Client: How does a nanobody grip a site where leucines and a valine on helices sit among loops, exposed backbone and charged side chains? My target is a DNA-binding protein from Betaproteobacteria, possibly just one domain of it.

Target sequence: MTTDQLAAISKNRPRLSTEELAVLLALRPQSIRKRYCQTGAYFCLRPVKLPNGRLMWPADSLEQLVEEAG

Starting nanobody: EVQLLESGGGLVQPGGSLRLSCAASGFTSGNHLSSWVRQAPGKGPEWVSGIFEATGIIMYARSVEGRFTISRDNSKNTLYLQMNSLRAEDTAVYYCAKTTLSGYGGGGGFYAHRGQGTLVTVSS

Predicted structure:
């Protein structure tokens, strides 16, 4: 899948839950939550915290990670 | 401690092919993002391709999609970039980069290690 294909999908999708992001990265959701509790982010990814306490991550999280890694 | 060594660059005619290699050593076991980045003379770095090693998700920049193929040899801890149908605009120094996703690196941040690069020149 190209970055352009992911970007097109991301424009038409809502933000990702922590569980969805964890599946994409092959991480446990708790690893993402722990980093968030420590730093307010997961590396370059900054979520929005909903009133109910849930975190919603950028739809384009994979694109951000690859561009930050470059 | 950690090392990345790119190889396989050279001079090639338009329409030709090259295969780049990146030997990695010293990395802890874990979930990594492996990438190729290139920098043409007088320009900034341009991300080319990446593979999320644990999930196998592969991504390409639009400029190379359909012509370049990223792959990895698990047994040799080596990342490859097969470049076909090369064009003059592909001329650049190519770097491999490896980023640990498992929640730490030196100093507890998101860190990409990269090698010294290998030069690809596409010219008649």

Consultant: It has to cover greasy surface without stranding polar groups. Every structure here, like every gain, loss or tie, is a computational estimate rather than a measurement. Numbering runs sequentially along each chain, with no antibody scheme. Each round is compared with the parent, the best design so far.

Client: True or false: with T55P/S102K, the nanobody binds less well than the start.

Consultant: True, predicted binding is far worse. Binder T55, in CDR2, hydrogen-bonds to the backbone of target L24, while S102, in CDR3, only grazes target L27. Proline cannot donate that bond, but the variant has no reliable pose, and neither replacement can be singled out.

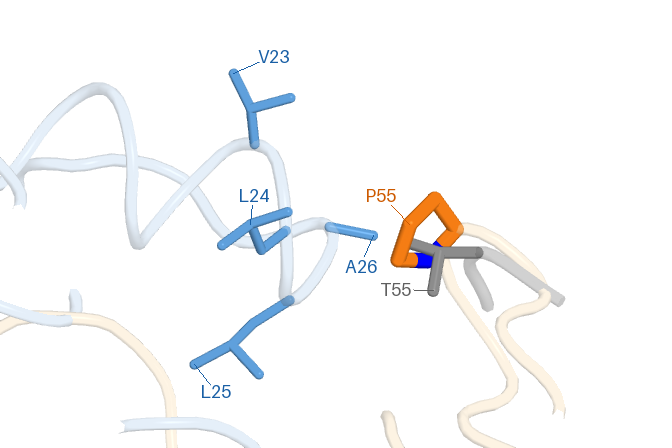
T55P overlaid on the parent's pose near target L24, L25 and A26, with the old side chain gray, the new orange and the target blue. Throughout, dashed lines are the polar contacts of just the one model drawn; the text goes by what most predictions agree on, which may be fewer bonds.

Client: Would F52W/M59D/A112L be worth keeping?

Consultant: No, predicted binding falls steeply, with no dependable pose. In the parent's CDR2, F52 and M59 both rest on target L62 and V66; binder A112 hardly reaches the target. Extra bulk or a buried charge may disrupt that hydrophobic patch.

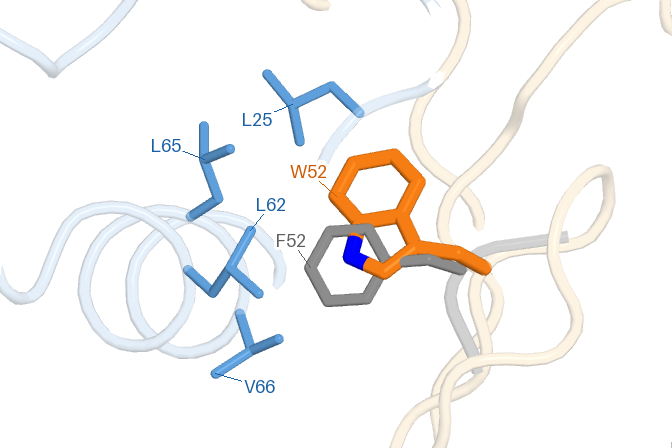
F52W overlaid on the parent's pose, beside target L25, L62, L65 and V66.

Client: Is G103V/F110T better, worse or the same as the parent?

Consultant: About the same, by prediction. Binder F110 lies against target F43, L65, E68 and A69; threonine keeps F43 and hydrogen-bonds to target R35. Binder position 103 makes little contact either way. The CDR3 ring looks dispensable, but the parent stays.

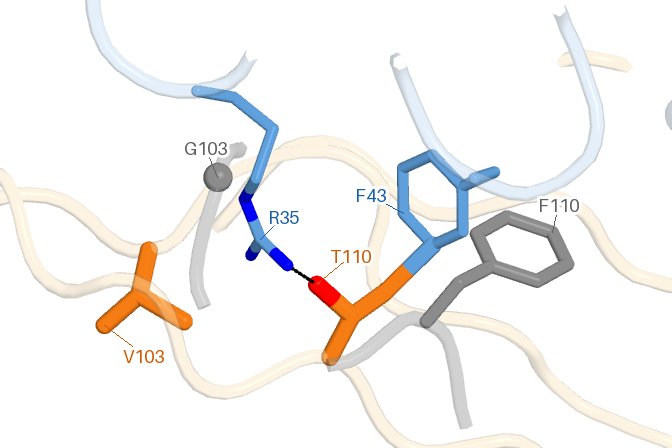
G103V/F110T near target R35 and F43, with the parent overlaid on the new pose.

Client: How does binding shift, if at all, with N31T/A54Y?

Consultant: The prediction shifts downward. Binder N31, in CDR1, hydrogen-bonds to the backbone of target L25 and A26; threonine keeps only the A26 bond, while touching L27. Binder Y54 leans on target A26. The added packing may not repay the lost bond.

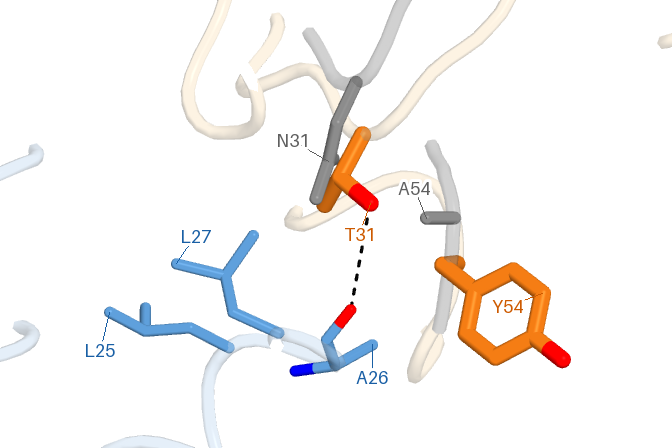
N31T/A54Y beside target L25, A26 and L27.

Client: Explain briefly how T99R/S102E changes binding.

Consultant: It boosts predicted binding and becomes the parent. Binder T99 merely brushes target A69, whereas arginine reaches target E68 for a salt bridge. Binder E102 touches only lightly. The charge pair is a plausible cause, though the replacements come together.

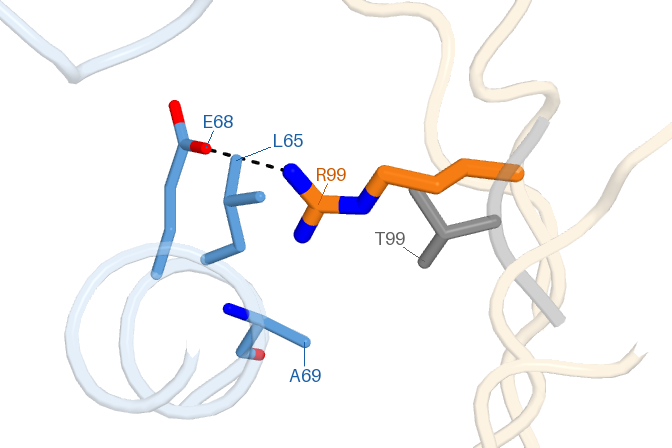
T99R with target L65, E68 and A69.

Client: True or false: T100S/L101R binds less well than this parent.

Consultant: True, by a wide predicted margin, and no trustworthy pose emerges. Binder T100 skims target F43, and the backbone of binder L101 bonds to target Y42. A positive charge may sit badly beside those aromatic rings.

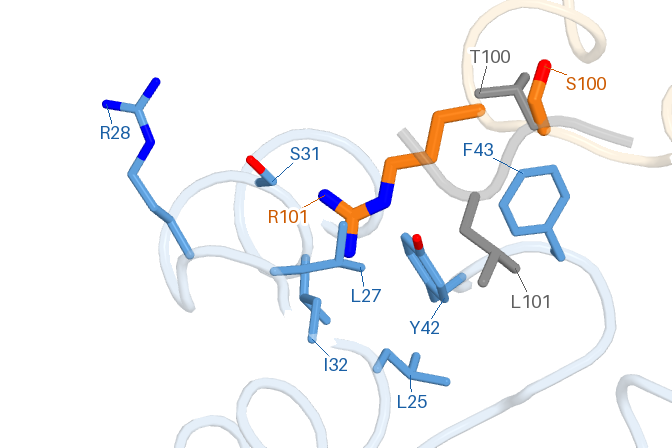
T100S/L101R overlaid on the parent's pose near target L27, Y42 and F43.

Client: If L33F/E102D were adopted, would it be worth keeping?

Consultant: No, modelled binding declines sharply. Binder L33, in CDR1, touches target L65 and V66; phenylalanine keeps only V66. Binder D102 meets target L27, but binder T55 loses its hold on target L24 and L25. The ring may displace its neighbours.

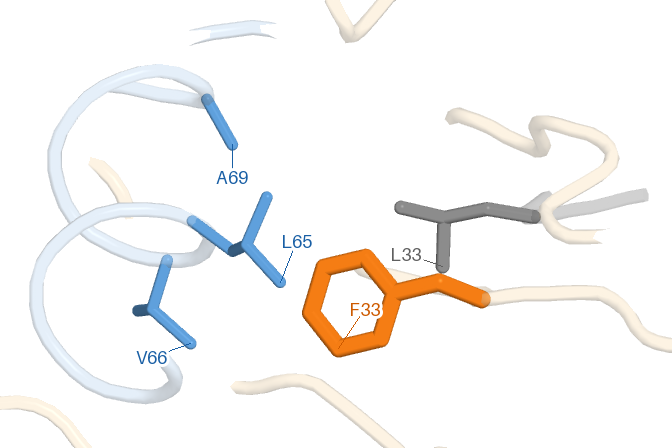
L33F beside target L65, V66 and A69.

Client: Is L33I/T55A/R99K better, worse or the same?

Consultant: Better in the prediction, so it becomes the parent. Binder I33 retains target L65 and V66, and A55 gives up a hydrogen bond but still touches target L25. Binder K99 trades the salt bridge for bonds to the backbone of target L65, V66 and E68, plausibly capping that helix's end. The pose also moves, so credit is hard to assign.

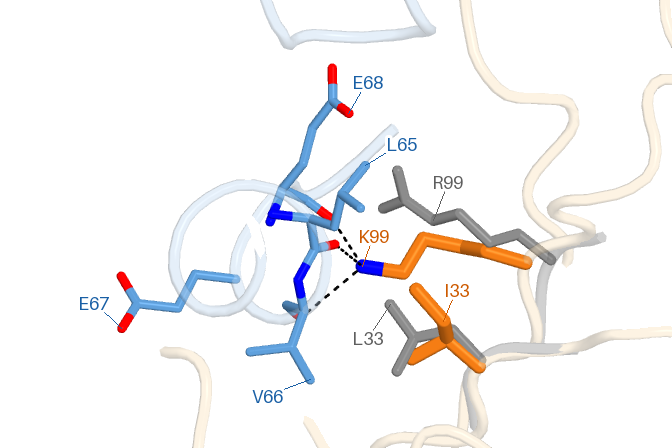
R99K and L33I near target L65, V66 and E68, with the parent overlaid on the new pose.

Client: Does binding shift with E102D/F110N?

Consultant: Predicted binding hardly shifts, and the parent stays. Binder position 110 loses its packing on target F43 and E68, but K99 picks up contacts with both, perhaps compensating. Either acid at binder position 102 makes only glancing contact.

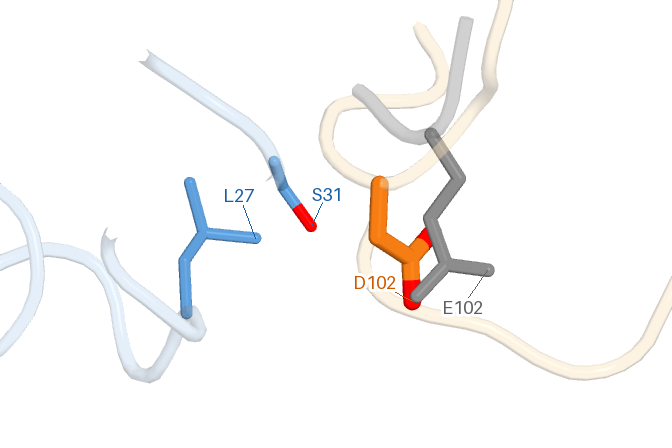
E102D beside target L27 and S31.

Client: What does I33L/M59Y/K99I do?

Consultant: It severely erodes predicted binding. Binder M59 spans target L62, E63 and V66, while tyrosine reaches only V66. Binder I99 packs against the target but cannot make lysine's hydrogen bonds. Either loss could matter.

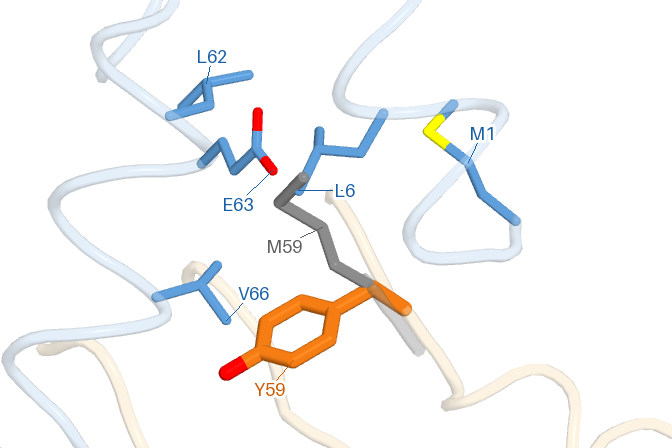
M59Y among target L6, L62, E63 and V66.

Client: True or false: I33W/E102L binds less well than the parent.

Consultant: True, computed binding is much weaker, with no credible pose. Tryptophan may be too large where binder I33 meets target L65 and V66, echoing the phenylalanine variant, although binder position 102 also loses its charge.

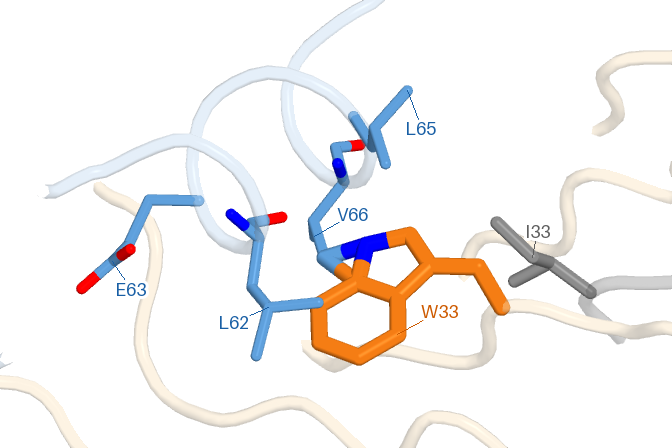
I33W near target L62, L65 and V66.

Client: Would A54P/T100M be worth adopting?

Consultant: No, expected binding drops heavily. Binder P54 presses on target A26, which alanine only grazes, and M100 skims target F43 just as threonine does. These contacts don't explain the drop.

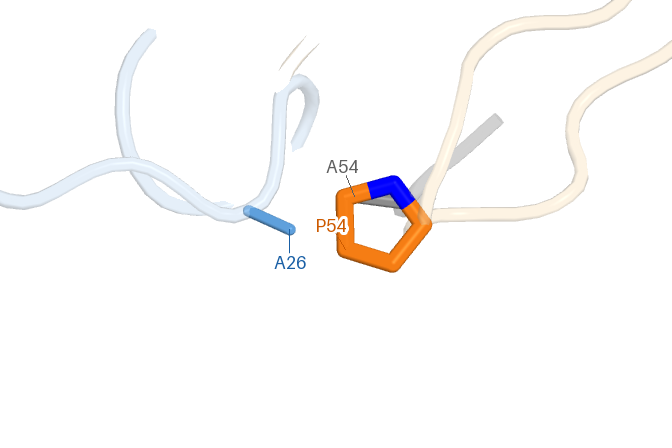
A54P beside target A26.

Client: How does N31Q/F52W/I57L compare: better, worse or the same?

Consultant: Far worse, as modelled, and its placement is uncertain. Binder F52 nestles among target L25, L62, L65 and V66, N31 bonds to target backbone, and I57 is peripheral. Enlarging either of the first two could spoil a close fit, though neither change appears alone.

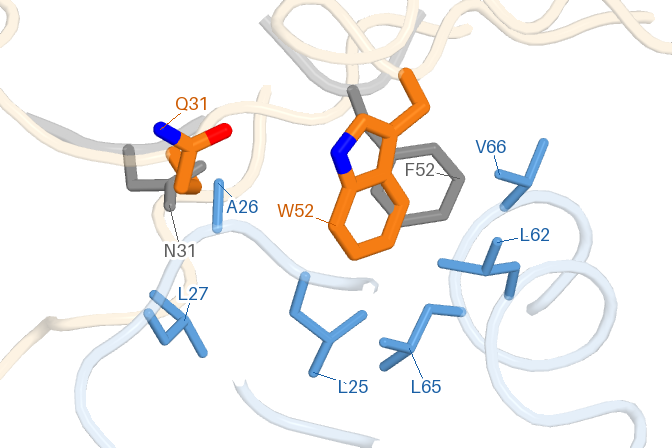
F52W and N31Q with target L25, A26, L62 and V66.

Client: Which way, if any, does K99W/G103F/G108N move binding?

Consultant: Downward, in the prediction. Binder W99 lies on target F43, E68 and A69 but lacks lysine's backbone bonds; binder F103 and N108 find no lasting contact. As with isoleucine, packing seems a poor substitute for the positive charge.

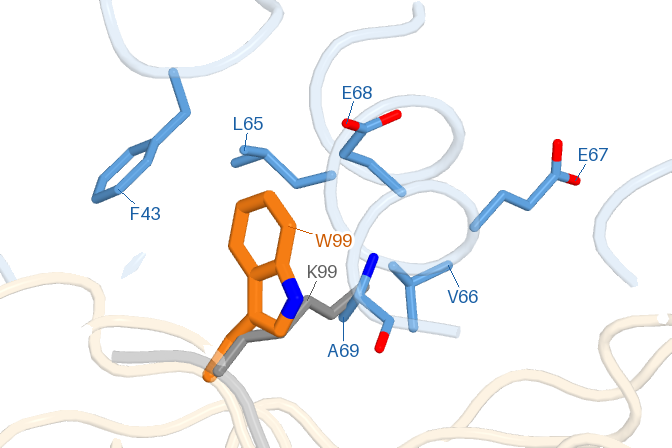
K99W beside target F43, E68 and A69.

Client: Explain briefly how A55S/L101W changes binding.

Consultant: It greatly erodes computed binding. Binder S55 bonds to the backbone of target L24, and W101 packs against target L25, L27 and Y42. But leucine's F43 contact and backbone bond to Y42 disappear, as does binder N31's bond to target A26. The new contacts may displace more useful ones.

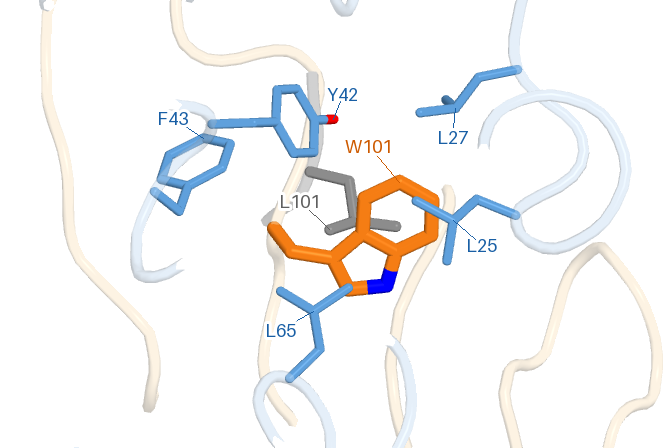
L101W among target L25, L27, Y42 and F43.

Client: True or false: I33L/F110S binds less well than the parent.

Consultant: False, it is predicted to bind better and becomes the parent. Binder L33 holds target L65 and V66, as isoleucine does. S110 lets go of target F43 and E68, while binder K99 packs against both and forms a salt bridge with E68. Removing the ring may make room for lysine, but the F110N variant shows similar contacts without a gain, so that explanation is incomplete.

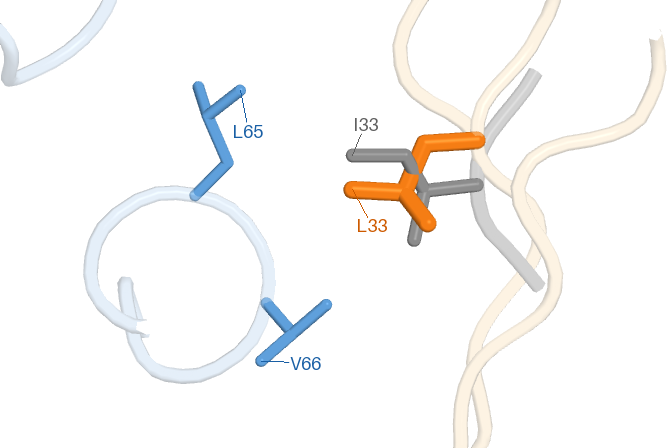
I33L beside target L65 and V66.

Client: Would N31F/A54V be worth keeping?

Consultant: No, predicted binding declines steeply. Binder F31 loses asparagine's bonds to target L25 and A26 and finds nothing steady instead. V54 rests on target A26, while binder L33 and K99 lose packing. That target backbone seems to prefer a small polar partner.

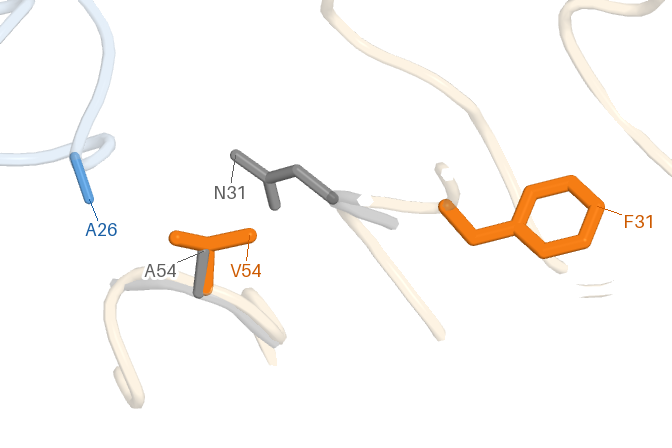
N31F/A54V near target A26, with the parent overlaid on the new pose.

Client: Is A55V/L101R/E102S better, worse or the same?

Consultant: Much worse by prediction, without a reliable pose. In this parent, binder E102 forms a salt bridge with target R28 and hydrogen-bonds to its backbone and to target S31. Serine cannot pair charges, binder R101 again puts a charge beside target F43, and binder V55 may crowd target L25. Any could contribute.

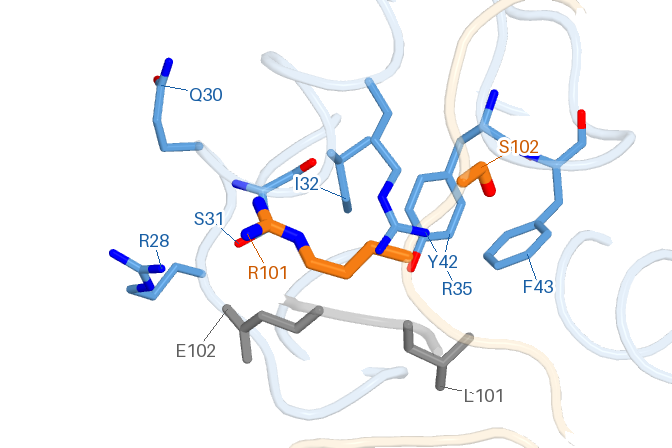
E102S and L101R overlaid on the parent's pose near target R28, S31, Y42 and F43.

Client: Which design ranks best overall?

Consultant: The one from the I33L/F110S round, with predicted binding far better than the start's and a confidently modelled interface. Its net replacements are T55A/T99K/S102E/F110S.

Its sequence: EVQLLESGGGLVQPGGSLRLSCAASGFTSGNHLSSWVRQAPGKGPEWVSGIFEAAGIIMYARSVEGRFTISRDNSKNTLYLQMNSLRAEDTAVYYCAKKTLEGYGGGGGSYAHRGQGTLVTVSS

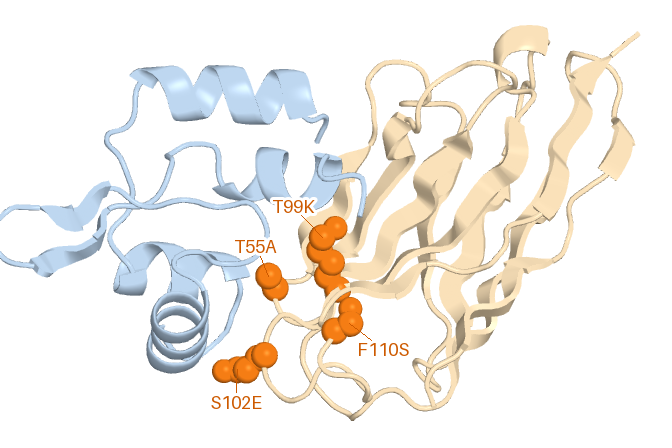
The final complex, with the target pale blue, the binder pale orange and side chains that differ from the start as orange spheres.

Client: What does this target want from a binder?

Consultant: The predictions favor closely fitted hydrophobic side chains around target L62, L65 and V66: binder F52, M59 and leucine or isoleucine at 33, supported by framework W47. Nearby, they favor binder N31 against the backbone of target L25 and A26, with a small residue at binder position 55.

In CDR3, they favor a positive charge at 99 facing target E68, leucine at 101 beside target Y42 and F43, and glutamate at 102 near target R28 and S31. Binder position 110 needs no ring.

Since replacements come in groups, the cautions are inferences. On the binder, the predictions lean against aromatics at 31, 33 and 59, tryptophan at 52 or 101, aspartate at 59, arginine at 101, hydrophobic residues at 99, proline at 55, and enlarging A54.